# Fitting a minibinder to a dienelactone hydrolase family protein

An exposed strand edge poses a double chemical problem: its backbone needs hydrogen-bond partners, while the greasy side chains beside it need cover. The target here, a dienelactone hydrolase family protein from Gammaproteobacteria, offers such an edge, bordered by helices and polar loops.

Target sequence: LKAVVTFHANLTPKAPAQEGQVQAEILVLHGELDSMVTLDDVASFREEMQAAKVKHEVTVFENAKHGFSNLLADERAKANGVDLGYNPEAEQKGLAAMYDLLDRRLA

Starting binder, 72 residues: RRRYGAASLPEETLRELRRRGARIKIFALDDDGDIVDVPVNPGTTPDDADAIVINSSGPPDRVRELFDRFVQ

Computed backbone of the complex, before any changes:
């Protein structure tokens, strides 16, 4: 496994990664306003990756919520009373970052 | 037409990933919090994948299990 990309995903481990366990490069695409996966969770993820010496990058999109890449997020938020939101700018930037990683690692 | 679980990424993105020929596995959470396997290349399994993409618009409690499974 060479690459992992996450969009607004849970970052809290069951057991922290250990040095040598992760050879993949990890890209985390995160929304600044995500109330379900918080910036504290992001900070803990960075510490875990650094301690385990995992090559990683976290991109935090300003004004983006949980579900920012999901076209239906606004509809789901209204229907279910959950704090989701579609952000087309964050989606486009996230997809571009994903392509850049995949092109580098899978070429 | 995009579906939450079946097309967590845009259809044009899925075509582009498929065209690159990379073995990519995509996991998403549906509205019920169930993990949905999004097919990109026929026959790609998690053990065979060169890359894993995880997209979660649902409850976040299940996605790290997939991350832990495949990153280790």
């Amino acid at each position: 496994l060479k690459a992992v990309v996450t969009f607004h995903a849970n970052l809290t481990p069951k057991a922290p990664a250990q040095e040598g366990q992760v050879q993949a490069e990890i890209l985390v695409l995160h929304g600044e306003l995500d109330s379900m996966v918080t910036l504290d969770d992001v900070a803990s993820f960075r510490e875990e990756m650094q301690a385990a010496k995992v090559k990683h990058e976290v991109t935090v999109f300003e004004n983006a919520k949980h579900g920012f890449s999901n076209l239906l997020a606004d509809e789901r938020a209204k229907a279910n009373g959950v704090d989701l939101g579609y952000n087309p700018e964050a989606e486009q930037k996230g997809l571009a970052a994903m392509y850049d990683l995949l092109d580098r690692r899978l070429a | 037409r995009r579906r939450y679980g079946a097309a967590s990424l845009p259809e044009e993105t899925l075509r582009e990933l498929r065209r690159r020929g990379a073995r990519i596995k995509i996991f998403a959470l549906d509205d019920d919090g169930d993990i949905v396997d999004v097919p990109v290349n026929p026959g790609t399994t998690p053990d065979d994948a060169d890359a894993i993409v995880i997209n979660s618009s649902g409850p976040p409690d299940r996605v790290r299990e997939l991350f832990d499974r495949f990153v280790q």

The binder pairs its second strand with this edge and sets a helix on either side. Every structure and outcome below is a computational prediction, with nothing measured in a laboratory. Each design is compared with the parent, the best design so far. Residues are the binder's unless assigned to the target.

## p.Asp50His/p.Ser57Arg

What happens when both loops flanking the second strand change? The design is predicted to bind more weakly. In the parent, Asp50 pairs with the backbone of target Lys2 and Ala3, and Ser57 hydrogen-bonds to target Asn70. The variant cannot be placed reliably, so its contacts offer no explanation.

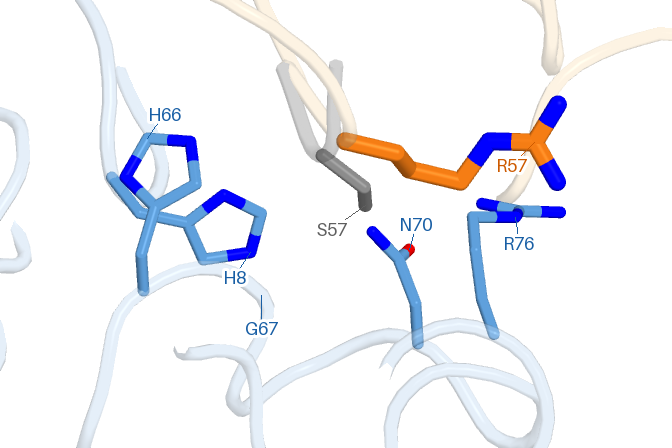
Close-up of p.Ser57Arg, with the old side chain gray, the new one orange, and target residues including His66, Asn70 and Arg76 blue. Here and below, any dashes link polar atoms that lie close in one sampled model; the text follows the consensus of the predictions, so the two can differ.

## p.Ala51Asp/p.Phe70Glu

How do acids fare in the second strand and second helix? They are expected to reduce affinity. Ala51 rested against target Ala3 and Leu106. Asp51 gains a salt bridge to target Arg105 but leaves that leucine, and nearby packing and backbone pairing erode. Charge may suit this nonpolar patch poorly, although the peripheral Glu70 could contribute.

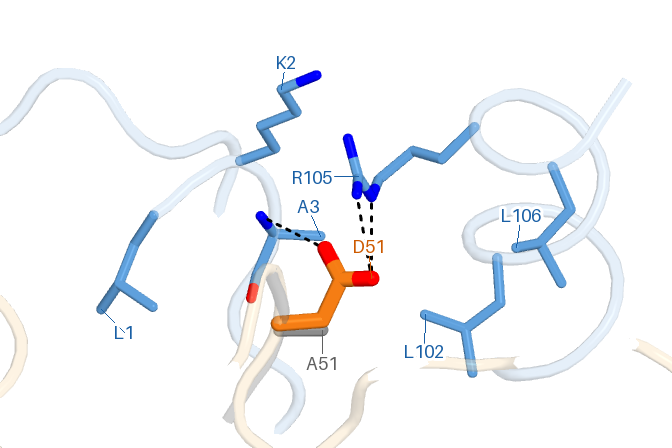
The p.Ala51Asp site beside target Ala3, Arg105 and Leu106.

## p.Ser57Leu/p.Phe70Tyr

What do a loop leucine and a helix tyrosine bring? They are predicted to be tolerated, with no clear gain, so the parent stays. Leu57 trades serine's hydrogen bond for broader packing against target Gly67, Asn70 and Ala73, perhaps an even exchange. Position 70 still only grazes the target.

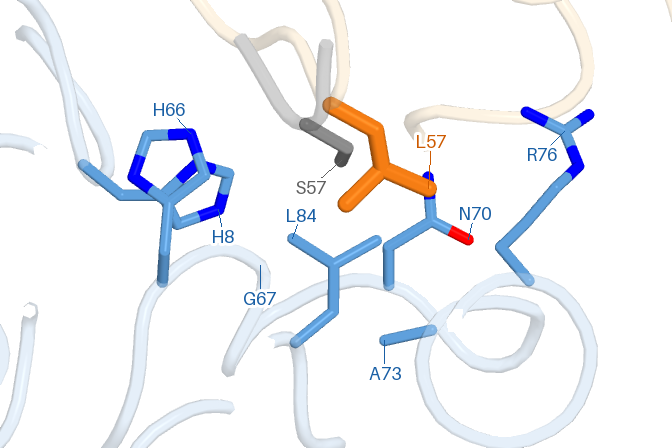
The p.Ser57Leu site near target Gly67, Asn70 and Ala73.

## p.Glu16Ile/p.Asp31Glu/p.Ser57Arg

How does this redistribution of charge play out? It is predicted to be damaging. Ile16 still meets target Tyr99, and Glu31 keeps the salt bridge to target Arg76. However, Arg57 loses serine's hydrogen bond, while Leu17 and Arg20 leave target Tyr99. These losses may outweigh Thr13's new contact with that ring.

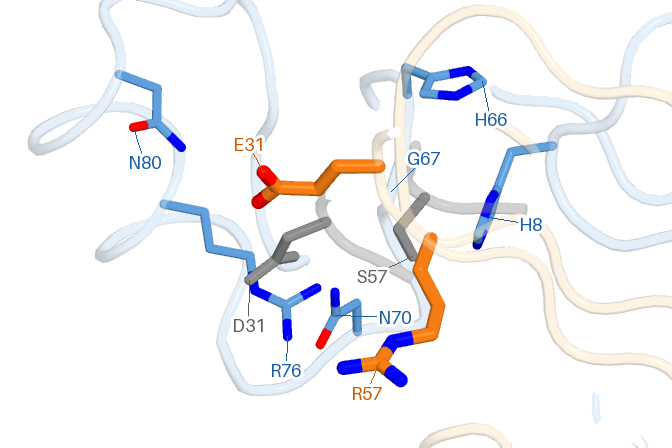
Mutations p.Ser57Arg/p.Asp31Glu with target Asn70, Arg76 and Asn80.

## p.Ala51Val/p.Pro59Leu/p.Val71Ala

What follows from resizing three nonpolar residues? Binding is predicted to weaken. Val51 adds contact with target Leu102, but Ile24 loses target Leu106, suggesting a local rearrangement. Ala71 still touches target Val22, with less hydrocarbon to offer, and position 59 has no steady partner before or after.

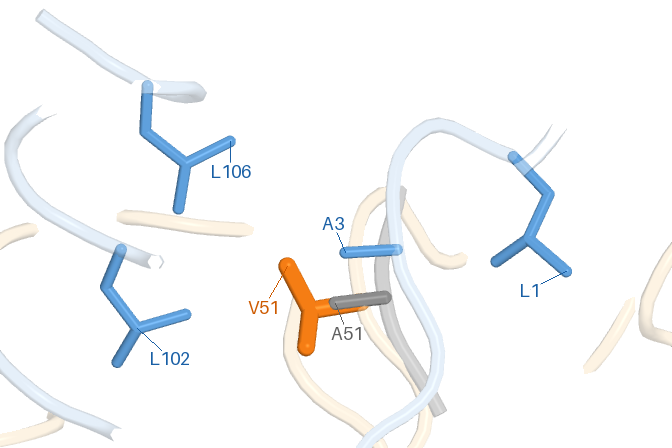
The p.Ala51Val site among target Ala3, Leu102 and Leu106.

## p.Tyr4Glu/p.Asp50Val

What if one loop gains an acid and another loses one? This is expected to reduce affinity sharply. Tyr4 lay against target Asn70, and Asp50 began the strand pairing. No dependable arrangement emerges for the variant, leaving the cause unresolved.

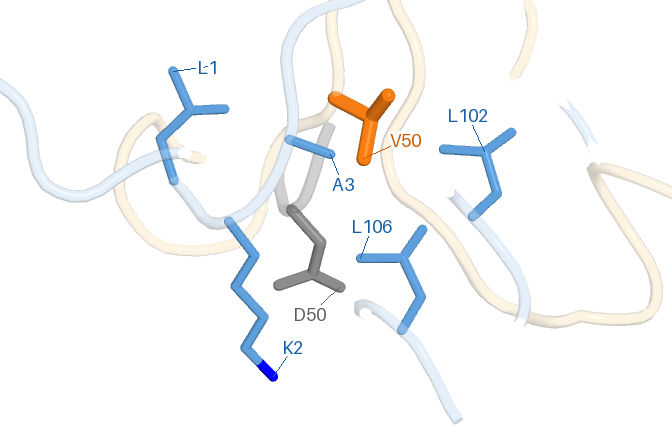
The p.Asp50Val site, laid onto the parent's pose, near target Lys2, Ala3 and Leu106.

## p.Tyr4Met/p.Asp50Asn/p.Ser56Thr

How do methionine, asparagine and threonine serve here? The design is predicted to bind more weakly. Asn50 preserves the backbone pairing, but Met4 merely brushes target Asn70. Thr56 touches target Ala9 while losing backbone hydrogen bonds to target Phe7 and His66, possibly because its branching disturbs the strand's end.

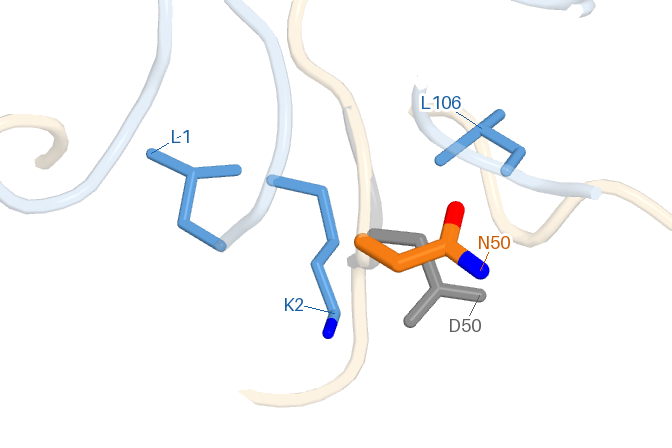
The p.Asp50Asn site beside target Leu1, Lys2 and Leu106.

## p.Arg2His/p.Ser57Arg

Does moving an arginine between loops matter? The pair is predicted to be damaging. Position 2 shifts from target Leu71 to a hydrogen bond with target Asn80, and position 57 abandons target Asn70 for target His66. Arg57 recurs in weaker predictions, though never as the sole mutation.

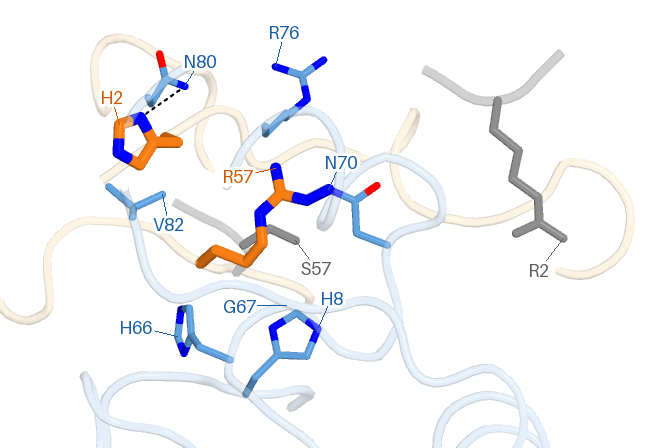
Mutations p.Ser57Arg/p.Arg2His with target His66, Asn70 and Asn80.

## p.Ala51Val/p.Glu65Ala/p.Val71Ala

What about a strand valine with two helix alanines? They are expected to reduce affinity. Val51 again reaches target Leu102, Ala71 retains target Val22, and Ala65 loses only a glancing touch on target Lys14. The contacts explain little, but suspicion falls on the repeated Val51 and Ala71 combination.

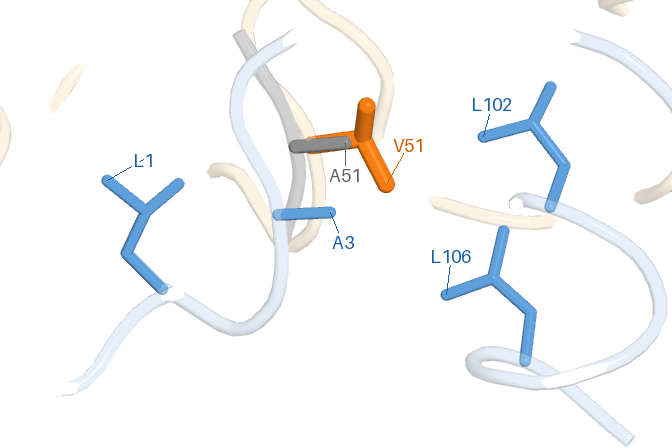
The p.Ala51Val site with target Leu1, Ala3, Leu102 and Leu106.

## p.Leu9Val/p.Leu17Asp/p.Glu65Leu

What comes of removing two leucines and adding another? The design is predicted to bind more weakly. Leu17, in the first helix, covered target Met98 and Tyr99. Asp17 instead approaches target Asp103, and its neighbors lose target Tyr99. Repulsion and lost burial are plausible causes, since positions 9 and 65 scarcely engage the target.

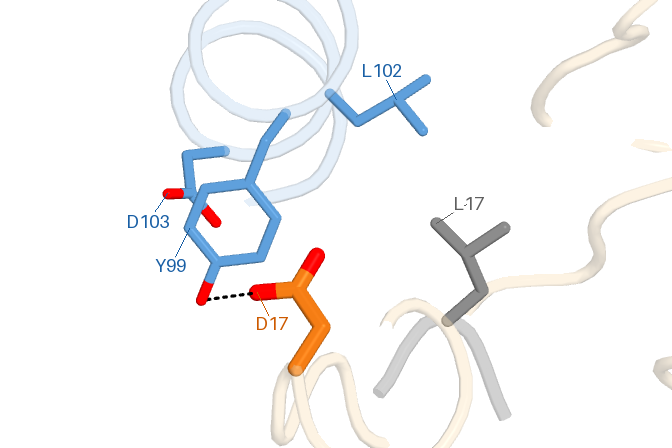
The p.Leu17Asp site, with the parent laid onto the new pose, near target Tyr99 and Asp103.

## p.Ala49Gly/p.Asn55Arg/p.Ser56Ala

How does the strand region respond to one longer and two shorter residues? The combination is predicted to be severely damaging. Ala49 was peripheral, but Asn55 contacted target Phe7 and Ser69, and Ser56 closed the strand pairing. Arginine's charge may be hard to bury there, though the variant has no trustworthy pose to check.

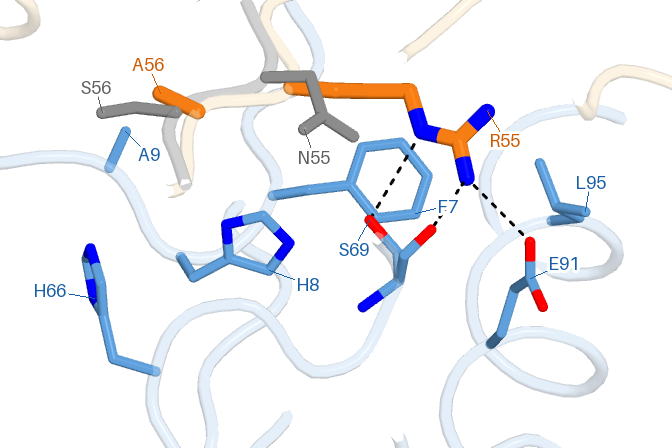
Mutations p.Asn55Arg/p.Ser56Ala with target Phe7, His8 and Ser69.

## p.Pro60Ala/p.Gln72Ala

What do alanines do in a loop and at the terminus? They are predicted to be tolerated, leaving the parent in place. Ala60 gives up proline's packing and backbone hydrogen bond with target Asn10, suggesting these are dispensable. Position 72 remains at the fringe.

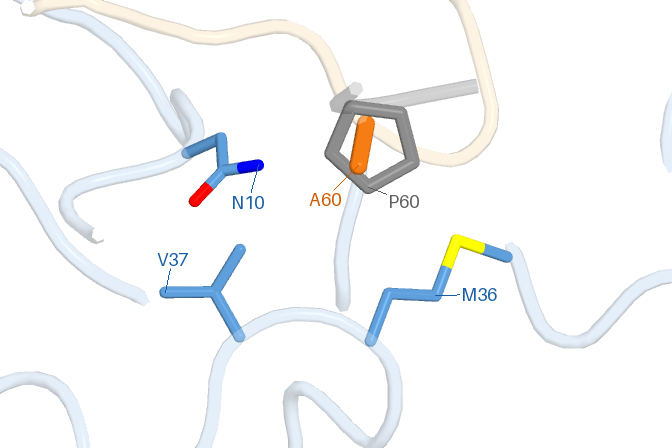
The p.Pro60Ala site near target Asn10, Met36 and Val37.

## p.Asn55Ile/p.Val63Ser

What if the second strand becomes greasier and the second helix more polar? This is expected to enhance affinity, and the design becomes the parent. Ile55 drops the hydrogen bond to target Ser69 but offers target Phe7 a nonpolar neighbor. Where valine hardly made contact, Ser63 meets target Ala9 and hydrogen-bonds to the backbone of target Asn10. Either mutation could supply the gain.

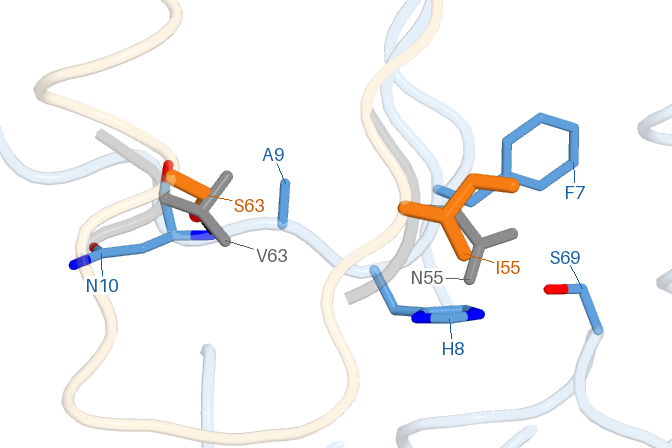
Mutations p.Asn55Ile/p.Val63Ser with target Phe7, Ala9 and Asn10.

## p.Leu17Gln/p.Ser63Arg/p.Val71Ser

How do three polar replacements in the helices fare? They are predicted to be damaging. Gln17 leaves target Met98 and Tyr99 for target Leu106, Arg63 forfeits the hydrogen bond to target Asn10, and Ser71 loses the parent's contact with target Val4. Each loss may contribute.

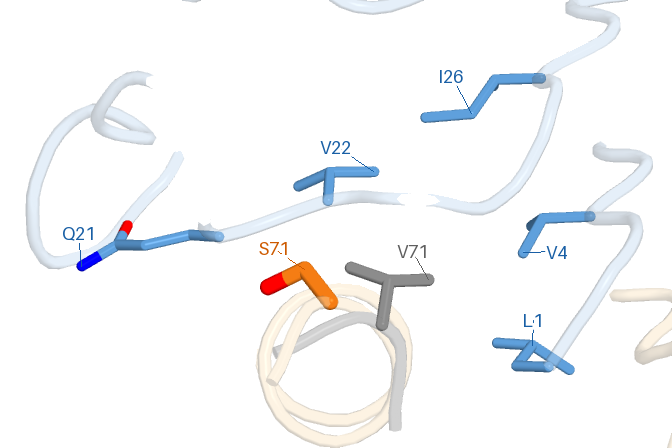
The p.Val71Ser site among target Val4, Val22 and Ile26.

## p.Pro59Arg/p.Val71Leu

What does extra bulk do at these loop and helix positions? It is expected to reduce affinity. Arg59 maintains the current parent's contact with target Met36, while Leu71 keeps target Val22 but loses target Val4. Shape may matter alongside hydrophobicity at position 71, although the arginine could also be responsible.

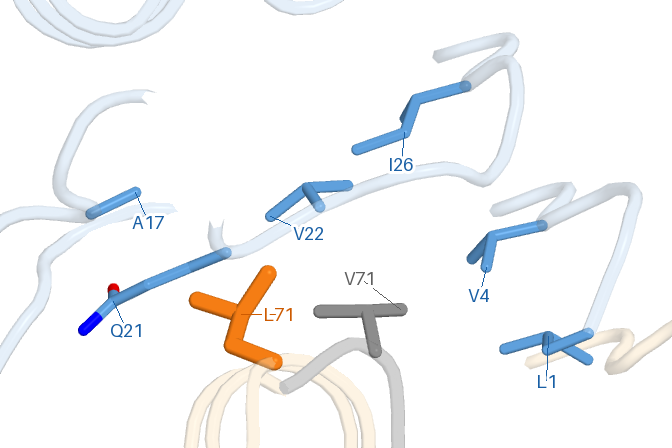
The p.Val71Leu site beside target Leu1, Val4 and Val22.

## p.Ala22Val/p.Ile55Tyr/p.Ser56Gln

What does extra bulk do in another loop and at the strand's end? The design is predicted to bind more tightly, and all three mutations are carried forward. Like alanine before it, the binder's Val22 touches target Leu106. Tyr55 extends packing from target Phe7 to target His8 and Ser69, and hydrogen-bonds to target Ser69 and Asn70. Gln56 keeps the strand pairing and adds a backbone hydrogen bond to target His66. Tyrosine's ring and hydroxyl seem suited to this partly polar patch, but its effect is not isolated.

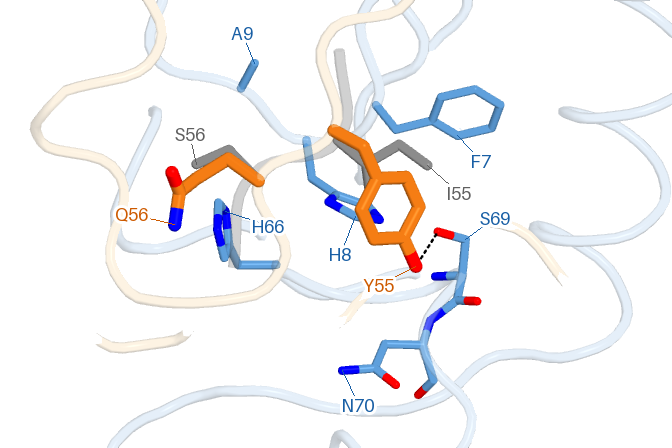
Mutations p.Ser56Gln/p.Ile55Tyr with target Phe7, His66, Ser69 and Asn70.

## p.Ile54Phe/p.Pro59Leu

What do a strand phenylalanine and a loop leucine offer? The design is predicted to bind more weakly. Phe54 retains backbone pairing and adds packing against target Val4 and Thr6. Leu59 reaches target Val82, while Pro60 loses target His66. The added contacts may come with strain or a looser loop, but the cause is unclear.

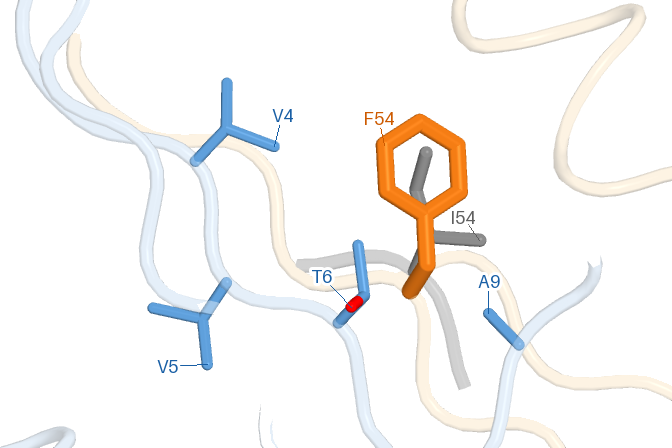
The p.Ile54Phe site beside target Val4, Val5 and Thr6.

## What this target wants

The best design is p.Ala22Val/p.Asn55Tyr/p.Ser56Gln/p.Val63Ser. Its interface is modelled with confidence, and it is predicted to bind far more tightly than the starting binder.

Final sequence: RRRYGAASLPEETLRELRRRGVRIKIFALDDDGDIVDVPVNPGTTPDDADAIVIYQSGPPDRSRELFDRFVQ

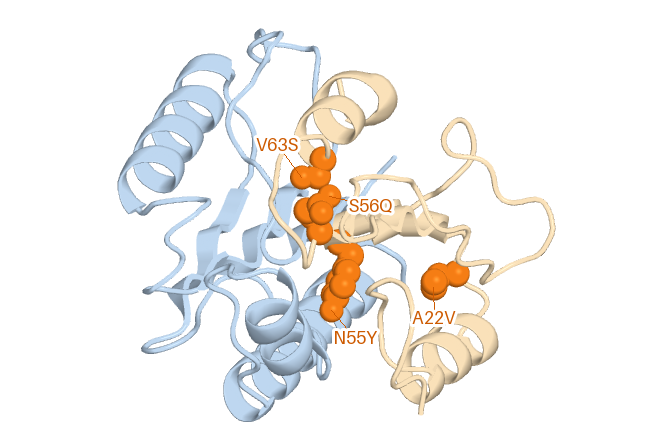
The final complex, with the target pale blue, the binder pale orange and the side chains changed from the start as orange spheres.

The predictions favor backbone pairing from binder positions 50 to 56 along target Lys2 to Phe7. Within that stretch, they favor retaining Asp50, a small Ala51 and an aliphatic Ile54. Position 55 appears to want an uncharged side chain that covers target Phe7, with tyrosine also reaching the polar loop and glutamine fitting beside it.

Around the strand, they favor nonpolar Leu17 against target Met98, a small hydrogen-bonding Ser63 by target Asn10, and Val71 against target Val4 and Val22. Arg20 and Arg64 form salt bridges with target Asp103 and Glu48, and Phe67 covers target Ile26 and Phe45, though these three positions are untested.

The predictions disfavor acids at 17 and 51, arginine at 55, 57 and 63, and the replacements tried at 4, 50 and 71. Because every design combines mutations, each of these preferences remains an inference.